Substitutions in a minibinder against an anti-sigma factor antagonist

The target is an anti-sigma factor antagonist from Bacteria candidate phyla: MKIETRVDETHRTVTCSLDGELDVHQVKGLKSTISETIHPGDWTYIIDLAKVGYLDSSGLGMLVYLRKEITRQGGRLQLLNVTESIRNVFSLTKLDEFFGLK

The starting design is a 91-residue minibinder: PDEEIEELLKELPELIEIAVKEIAKIIKNGGKNSKDDIKLLKKFLDLFFEKFVEFLELVLESDDDDDDEIVEKLFEYVFIIIEAIIKIENQ

Backbone model:
Amino acid sequence: MKIETRVDETHRTVTCSLDGELDVHQVKGLKSTISETIHPGDWTYIIDLAKVGYLDSSGLGMLVYLRKEITRQGGRLQLLNVTESIRNVFSLTKLDEFFGLK
Amino acid sequence: PDEEIEELLKELPELIEIAVKEIAKIIKNGGKNSKDDIKLLKKFLDLFFEKFVEFLELVLESDDDDDDEIVEKLFEYVFIIIEAIIKIENQ
């Protein structure tokens, strides 16, 4: 699993681009790394899933946890580029509505 | 929010049990299930996931970090259901 973080102070946006599988083996490290980017205030946090071909229950749990922590700090979470290989998981669970996917 | 969370925590395990039993019936029948039976299963699963998302919305409002472990446990059951649905759809 690779993660690339970009911070745009002008637009108060943090983008985390994930490359690999979002599973039980990776979640603890990713959760910690992404949580360190969370600032108080109205920041937008983008999780770019373009290179994520698989996720399991721990991966979904991480996304819910991150949304909870970001919302507590006054920010918002966005998921971008959900791949076809994992899109079914979001639509079957109504998590596409929960995360506001288009 | 604690009272609503407690009520959903009583409801969700029961709904999971029903979902697992209905999925098991569909799988045991193999390809003999009618399209109406599969539609009914999907309608039930839509209701279940609406309740599940309602629970997640309440967890977002909660300051209790113990809810995170409960959310992870519920996702384990949800994934069993998802994998079974995909298996049925590929039949």

The site centers on hydrophobic target residues L60, V64, V89, L92, L95 and F98, bordered by basic R67, K68, R72 and K94. Binder helices 2 and 3 cover it. Every structure and effect described is computed, not measured. Each candidate is made from, and compared with, the best design so far, called the parent. Residues belong to the binder unless marked as the target's.

Candidate 1 makes L74F and Y77D in helix 3, where neither original residue steadily touches the target. Predicted affinity is about the same. The new side chains also stay out of the interface, and the parent is kept.

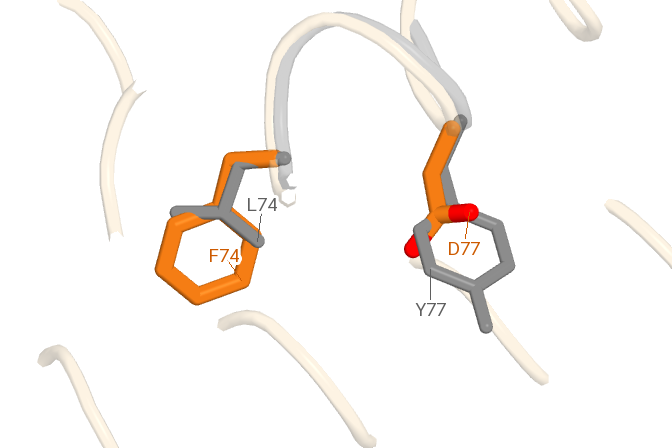
L74F and Y77D, with old side chains gray and new ones orange; target residues, blue in close-ups, are too distant to appear here. Each close-up shows one of several predicted models, with close polar atoms joined by dashes; only those that persist from model to model count as bonds in the text.

Candidate 2 combines D46S in helix 2 with D65E in helix 3, replacing aspartates that form salt bridges with target K94 and R72, respectively. Predicted affinity hardly moves, and neither substitution is retained. Both bridges disappear, as does a backbone hydrogen bond between D64 and target K68, suggesting that these links contribute little overall.

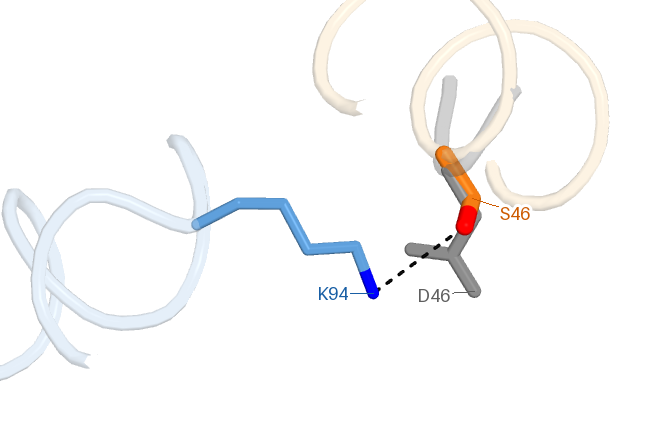
D46S beside target K94.

Candidate 3 carries V53W, E57F and V71L. In helix 2, V53 rests against target K94 and F98, and E57 against F98; V71 in helix 3 meets target V64. It is expected to be a much weaker binder and is dropped. No reliable binding arrangement emerges, perhaps because two large rings crowd the surface around target F98.

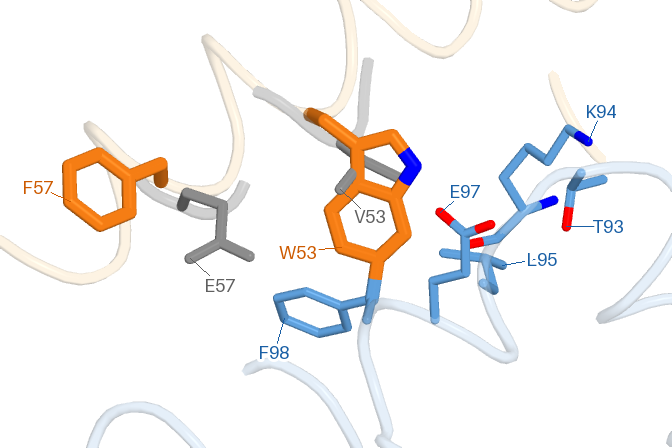
V53W and E57F near target K94, L95 and F98.

Candidate 4 introduces F75T and E76L in helix 3. F75 spans target S57, L60, G61, V64 and L95, while E76 grazes target S57. Predicted affinity is similar, so the parent stays. T75 reaches only target L60, but F52 now meets target L95, which may compensate for the missing ring.

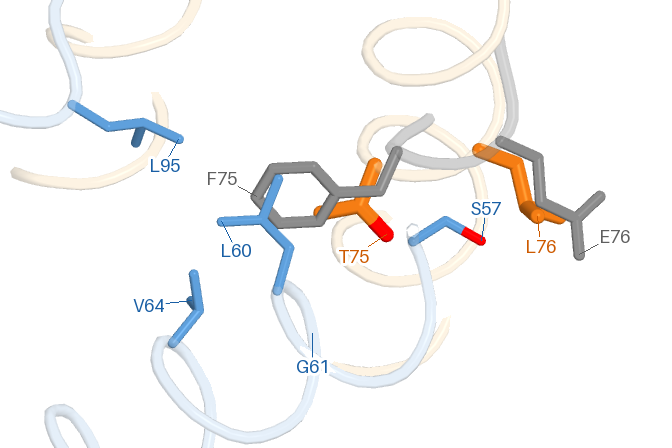
F75T and E76L facing target S57, L60, G61, V64 and L95.

Candidate 5 makes F49Y, S62P and F79S. F49 in helix 2 lies against target L92, T93 and K94, loop residue S62 brushes target K68, and F79 in helix 3 covers target L55, D56, S57, L60 and V89. Predicted affinity is far lower, and the candidate is discarded. Its placement on the target is uncertain. Lost hydrophobic bulk at 79, a buried hydroxyl at 49 or a constrained loop could each contribute.

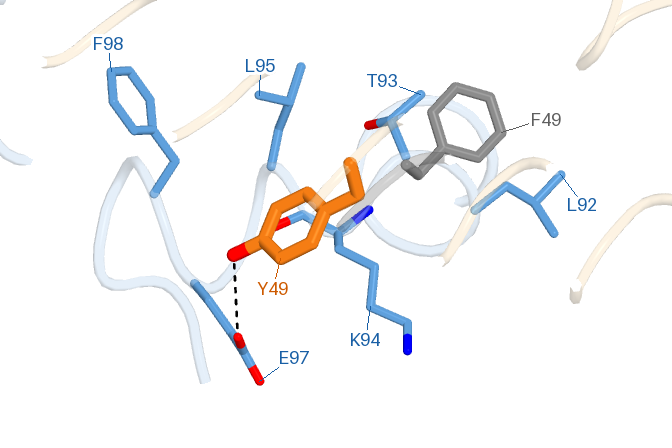
F49Y near target L92, T93 and K94.

Candidate 6 pairs L56F in helix 2 with E89I in helix 3. L56 contacts target V64 and F98, whereas E89 only skims target L92. A much weaker binder is expected, and the parent stands. The complex cannot be modelled with confidence; one possibility is that phenylalanine is too bulky for position 56.

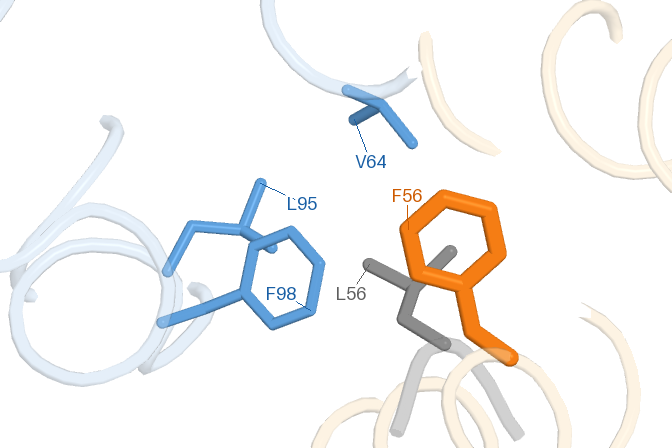
L56F among target V64, L95 and F98.

Candidate 7 makes D46S and E50D, at two helix 2 positions that touch target K94, D46 through a salt bridge. Predicted affinity is essentially unchanged, and the pair is not kept. S46 hydrogen-bonds to that lysine while D50 takes over the salt bridge, apparently an even exchange.

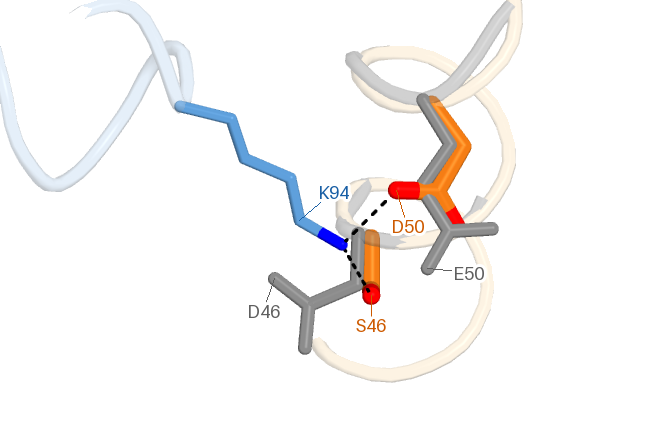
D46S and E50D around target K94.

Candidate 8 carries F79M and E83N in helix 3. F79 covers the patch around target L60 and V89, and E83 has no stable contact. Predicted affinity stays close to that of the parent, which remains in place. M79 preserves the ring's contacts except target L55, suggesting that a flexible hydrophobic chain can serve here.

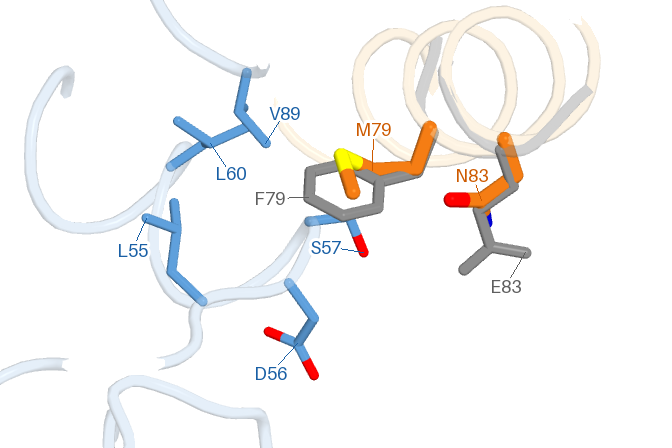
F79M and E83N with target L55, D56, S57, L60 and V89.

Candidate 9 combines F75T, F79R and I82V along helix 3. Both phenylalanines touch target S57 and L60, among others, and I82 sits against target V89 and T93. Predicted affinity is lower, and the set is rejected. T75 and V82 make only glancing contacts, and R79 rests on target S57 alone. Since F75T was tolerated earlier, the likely cost is placing a charge on a hydrophobic patch while also shrinking its neighbors.

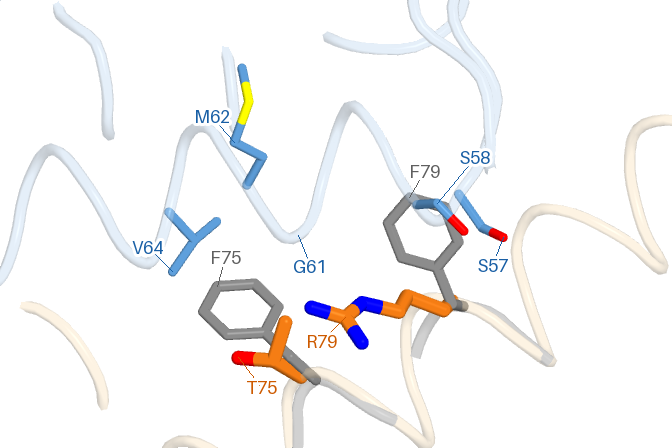
F75T and F79R near target S57, G61 and V64, with the old binder overlaid on the new pose.

Candidate 10 makes E50D, L60F and E76G. Binder L60, late in helix 2, lies against target R67, K68 and F98; E50 touches target K94, and E76 grazes target S57. It is expected to be a weaker binder and is set aside. D50 gains a salt bridge to target K94 and F60 reaches target V64, but V71 loses that valine and D64 loses its bond to target K68. The ring may displace neighboring contacts, or glycine may destabilize helix 3.

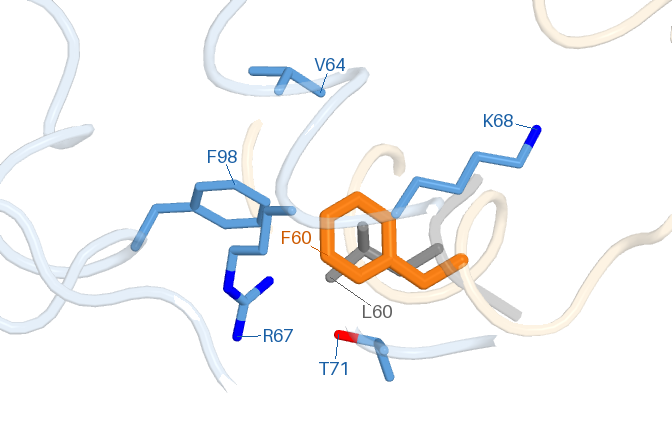
Binder L60F beside target V64, R67, K68 and F98.

Candidate 11 introduces L60Q and I86Q, replacing the leucine against target R67, K68 and F98 and a helix 3 isoleucine with no lasting contact. Predicted affinity is higher, and this becomes the parent. Q60 keeps the packing and adds hydrogen bonds to target R67 and the backbone of target V64 and K68. E57 gains a salt bridge to target R67, D64 loses its backbone bond, and Q86 brushes target N88 and V89. Glutamine at 60 probably suits this polar rim, although its effect is not isolated.

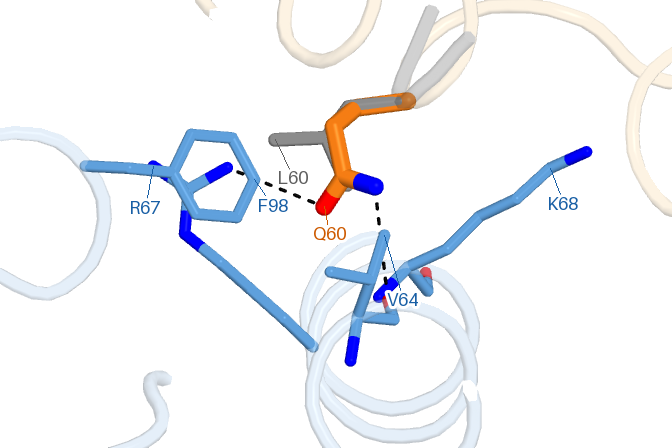
Binder L60Q beside target V64, R67, K68 and F98.

Candidate 12 pairs E50D with E72N. E50 touches target K94, and E72 in helix 3 forms a salt bridge with target K31. A stronger binder is expected, and both substitutions are carried forward. D50 forms a salt bridge with target K94 despite approaching the target's acidic E97, while N72 gives up its bridge and skims target G61. The new ion pair may help, but earlier candidates containing E50D did not improve, so E72N or the surrounding sequence may matter.

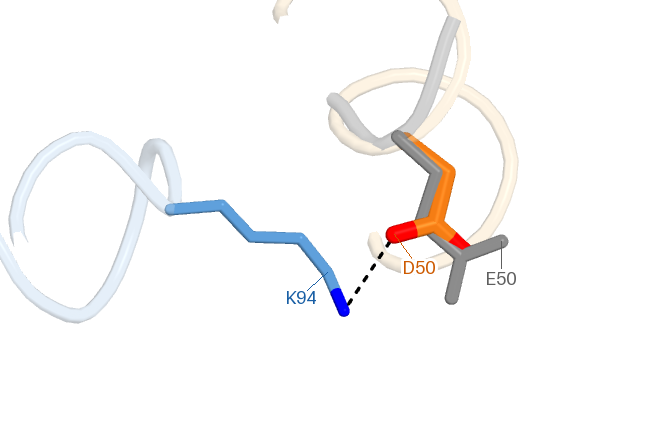
E50D next to target K94.

Candidate 13 makes V53Y and E57I. Both original residues touch target F98; V53 also meets target K94, and E57 pairs with target R67. Predicted affinity is lower, leaving the parent in place. Y53 lies against target E97 and F98, I57 keeps the F98 contact without the salt bridge, and D46 and D50 no longer pack against target K94. As with V53W, a large ring may fit poorly, though position 57 changes in both cases.

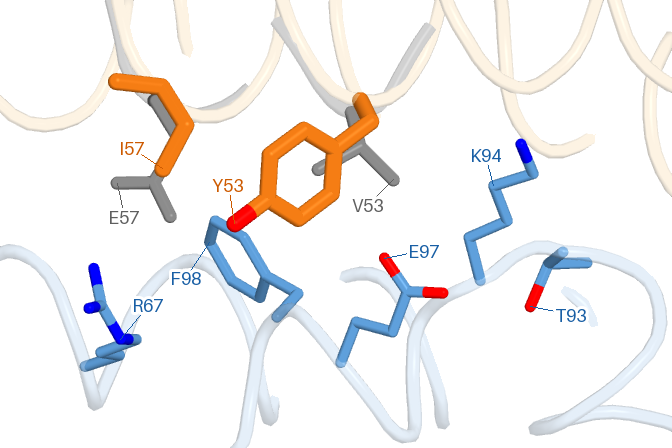
V53Y and E57I near target R67, K94, E97 and F98.

Candidate 14 carries F49L, L56I and F75L. F49 contacts target L92, T93 and K94, L56 meets target V64 and F98, and F75 spans the patch around target G61. It is expected to be a stronger binder and becomes the parent. L49 retains target T93 and K94, I56 meets target L95 and F98, and L75 touches only target L60. The reduced contacts do not explain the gain, though smaller aliphatic side chains may let the helices settle more comfortably.

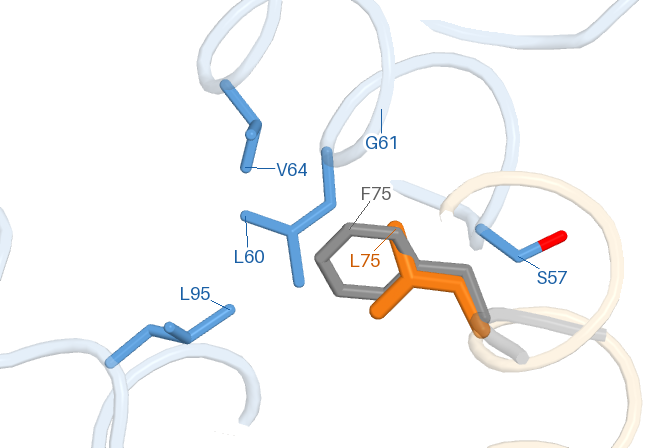
F75L facing target S57, L60, G61, V64 and L95.

Candidate 15 makes L49S and the reversion I56L, replacing a leucine against target T93 and K94 and an isoleucine against target L95 and F98. Predicted affinity is lower, and neither is kept. S49 hydrogen-bonds to the backbone of target L92 and T93, L56 returns to target V64 and F98, and V59 loses a backbone bond to target K68. The new hydrogen bonds may not repay the lost hydrophobic surface, and the reversion may also cost something.

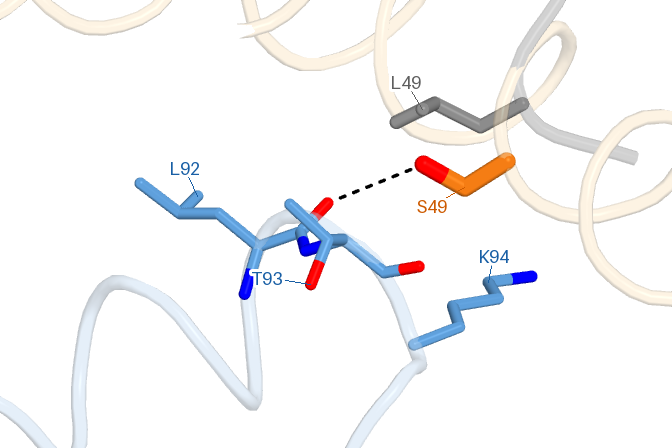
L49S beside target L92, T93 and K94.

Candidate 16 introduces P1S at the N terminus, E22L in helix 1 and L45F in helix 2, none at a position that steadily touches the target. Predicted affinity is higher, making this the parent. The new residues also stay off the target, yet I56 gains target V64 and V78 gains target T93. The effect is presumably indirect, perhaps through altered packing within the binder.

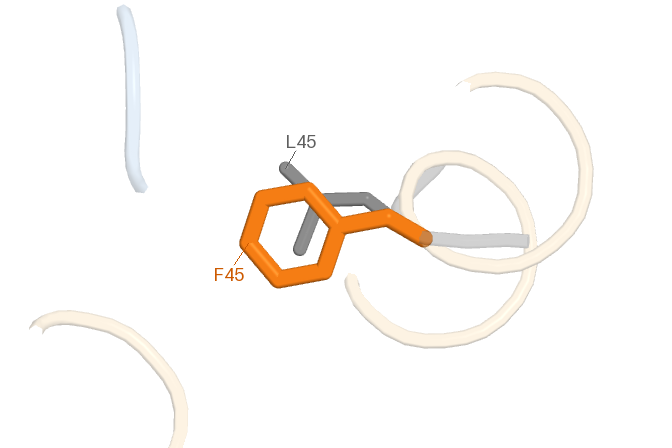
L45F, with no target residue near enough to be drawn.

Candidate 17 combines D46S, E57K and D65P. D46 forms a salt bridge with target K94, E57 rests on target F98, and D65 now has no stable contact. Predicted affinity is comparable, so the parent stays. S46 replaces the bridge with hydrogen bonds, K57 still touches target F98, and I56 loses target V64. A negative charge appears dispensable at 46 and 57 in this setting.

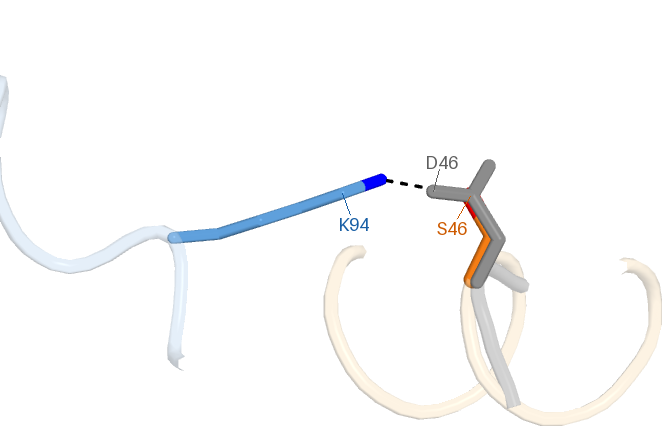
D46S next to target K94.

Candidate 18 makes E14A in helix 1, off the interface, and E76A in helix 3, where the glutamate grazes target S57. Predicted affinity shows little change, and neither substitution is adopted. The contacts remain as they were, consistent with minor roles for both side chains.

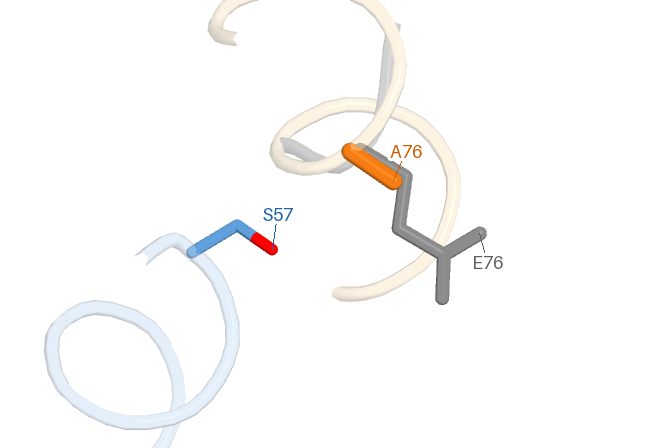
E76A near target S57.

The best design is candidate 16, which is expected to be a much stronger binder than the start. It carries P1S, E22L, L45F, F49L, E50D, L56I, L60Q, E72N, F75L and I86Q.

Its sequence is: SDEEIEELLKELPELIEIAVKLIAKIIKNGGKNSKDDIKLLKKFFDLFLDKFVEFIELVQESDDDDDDEIVNKLLEYVFIIIEAIQKIENQ

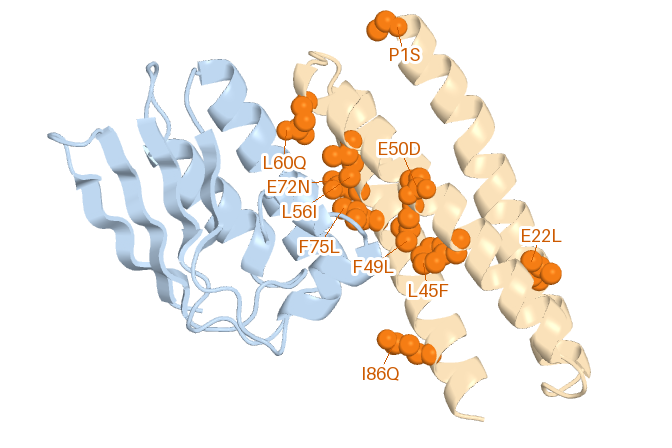
The final complex, with the target pale blue, the binder pale orange and side chains that differ from the start as orange spheres.

The predictions favor a binder with moderately sized hydrophobic side chains at the center: L49 against target T93 and K94, V53 against target K94, I56 against target V64, L95 and F98, and L75 against target L60. Position 79 suits phenylalanine or methionine over target L60 and V89, with V78 and I82 extending the surface to target T93 and L92. At the basic rim they favor polar partners: Q60 hydrogen-bonding to target R67 and K68, and aspartates at 46 and 50 for target K94, at 68 for target K68 and at 63 for target R72, although some salt bridges appear replaceable. They disfavor designs with aromatic rings at 53, 56 or 60, serine or tyrosine at 49, or serine or arginine at 79. Because the substitutions come in groups, each of these preferences remains an inference.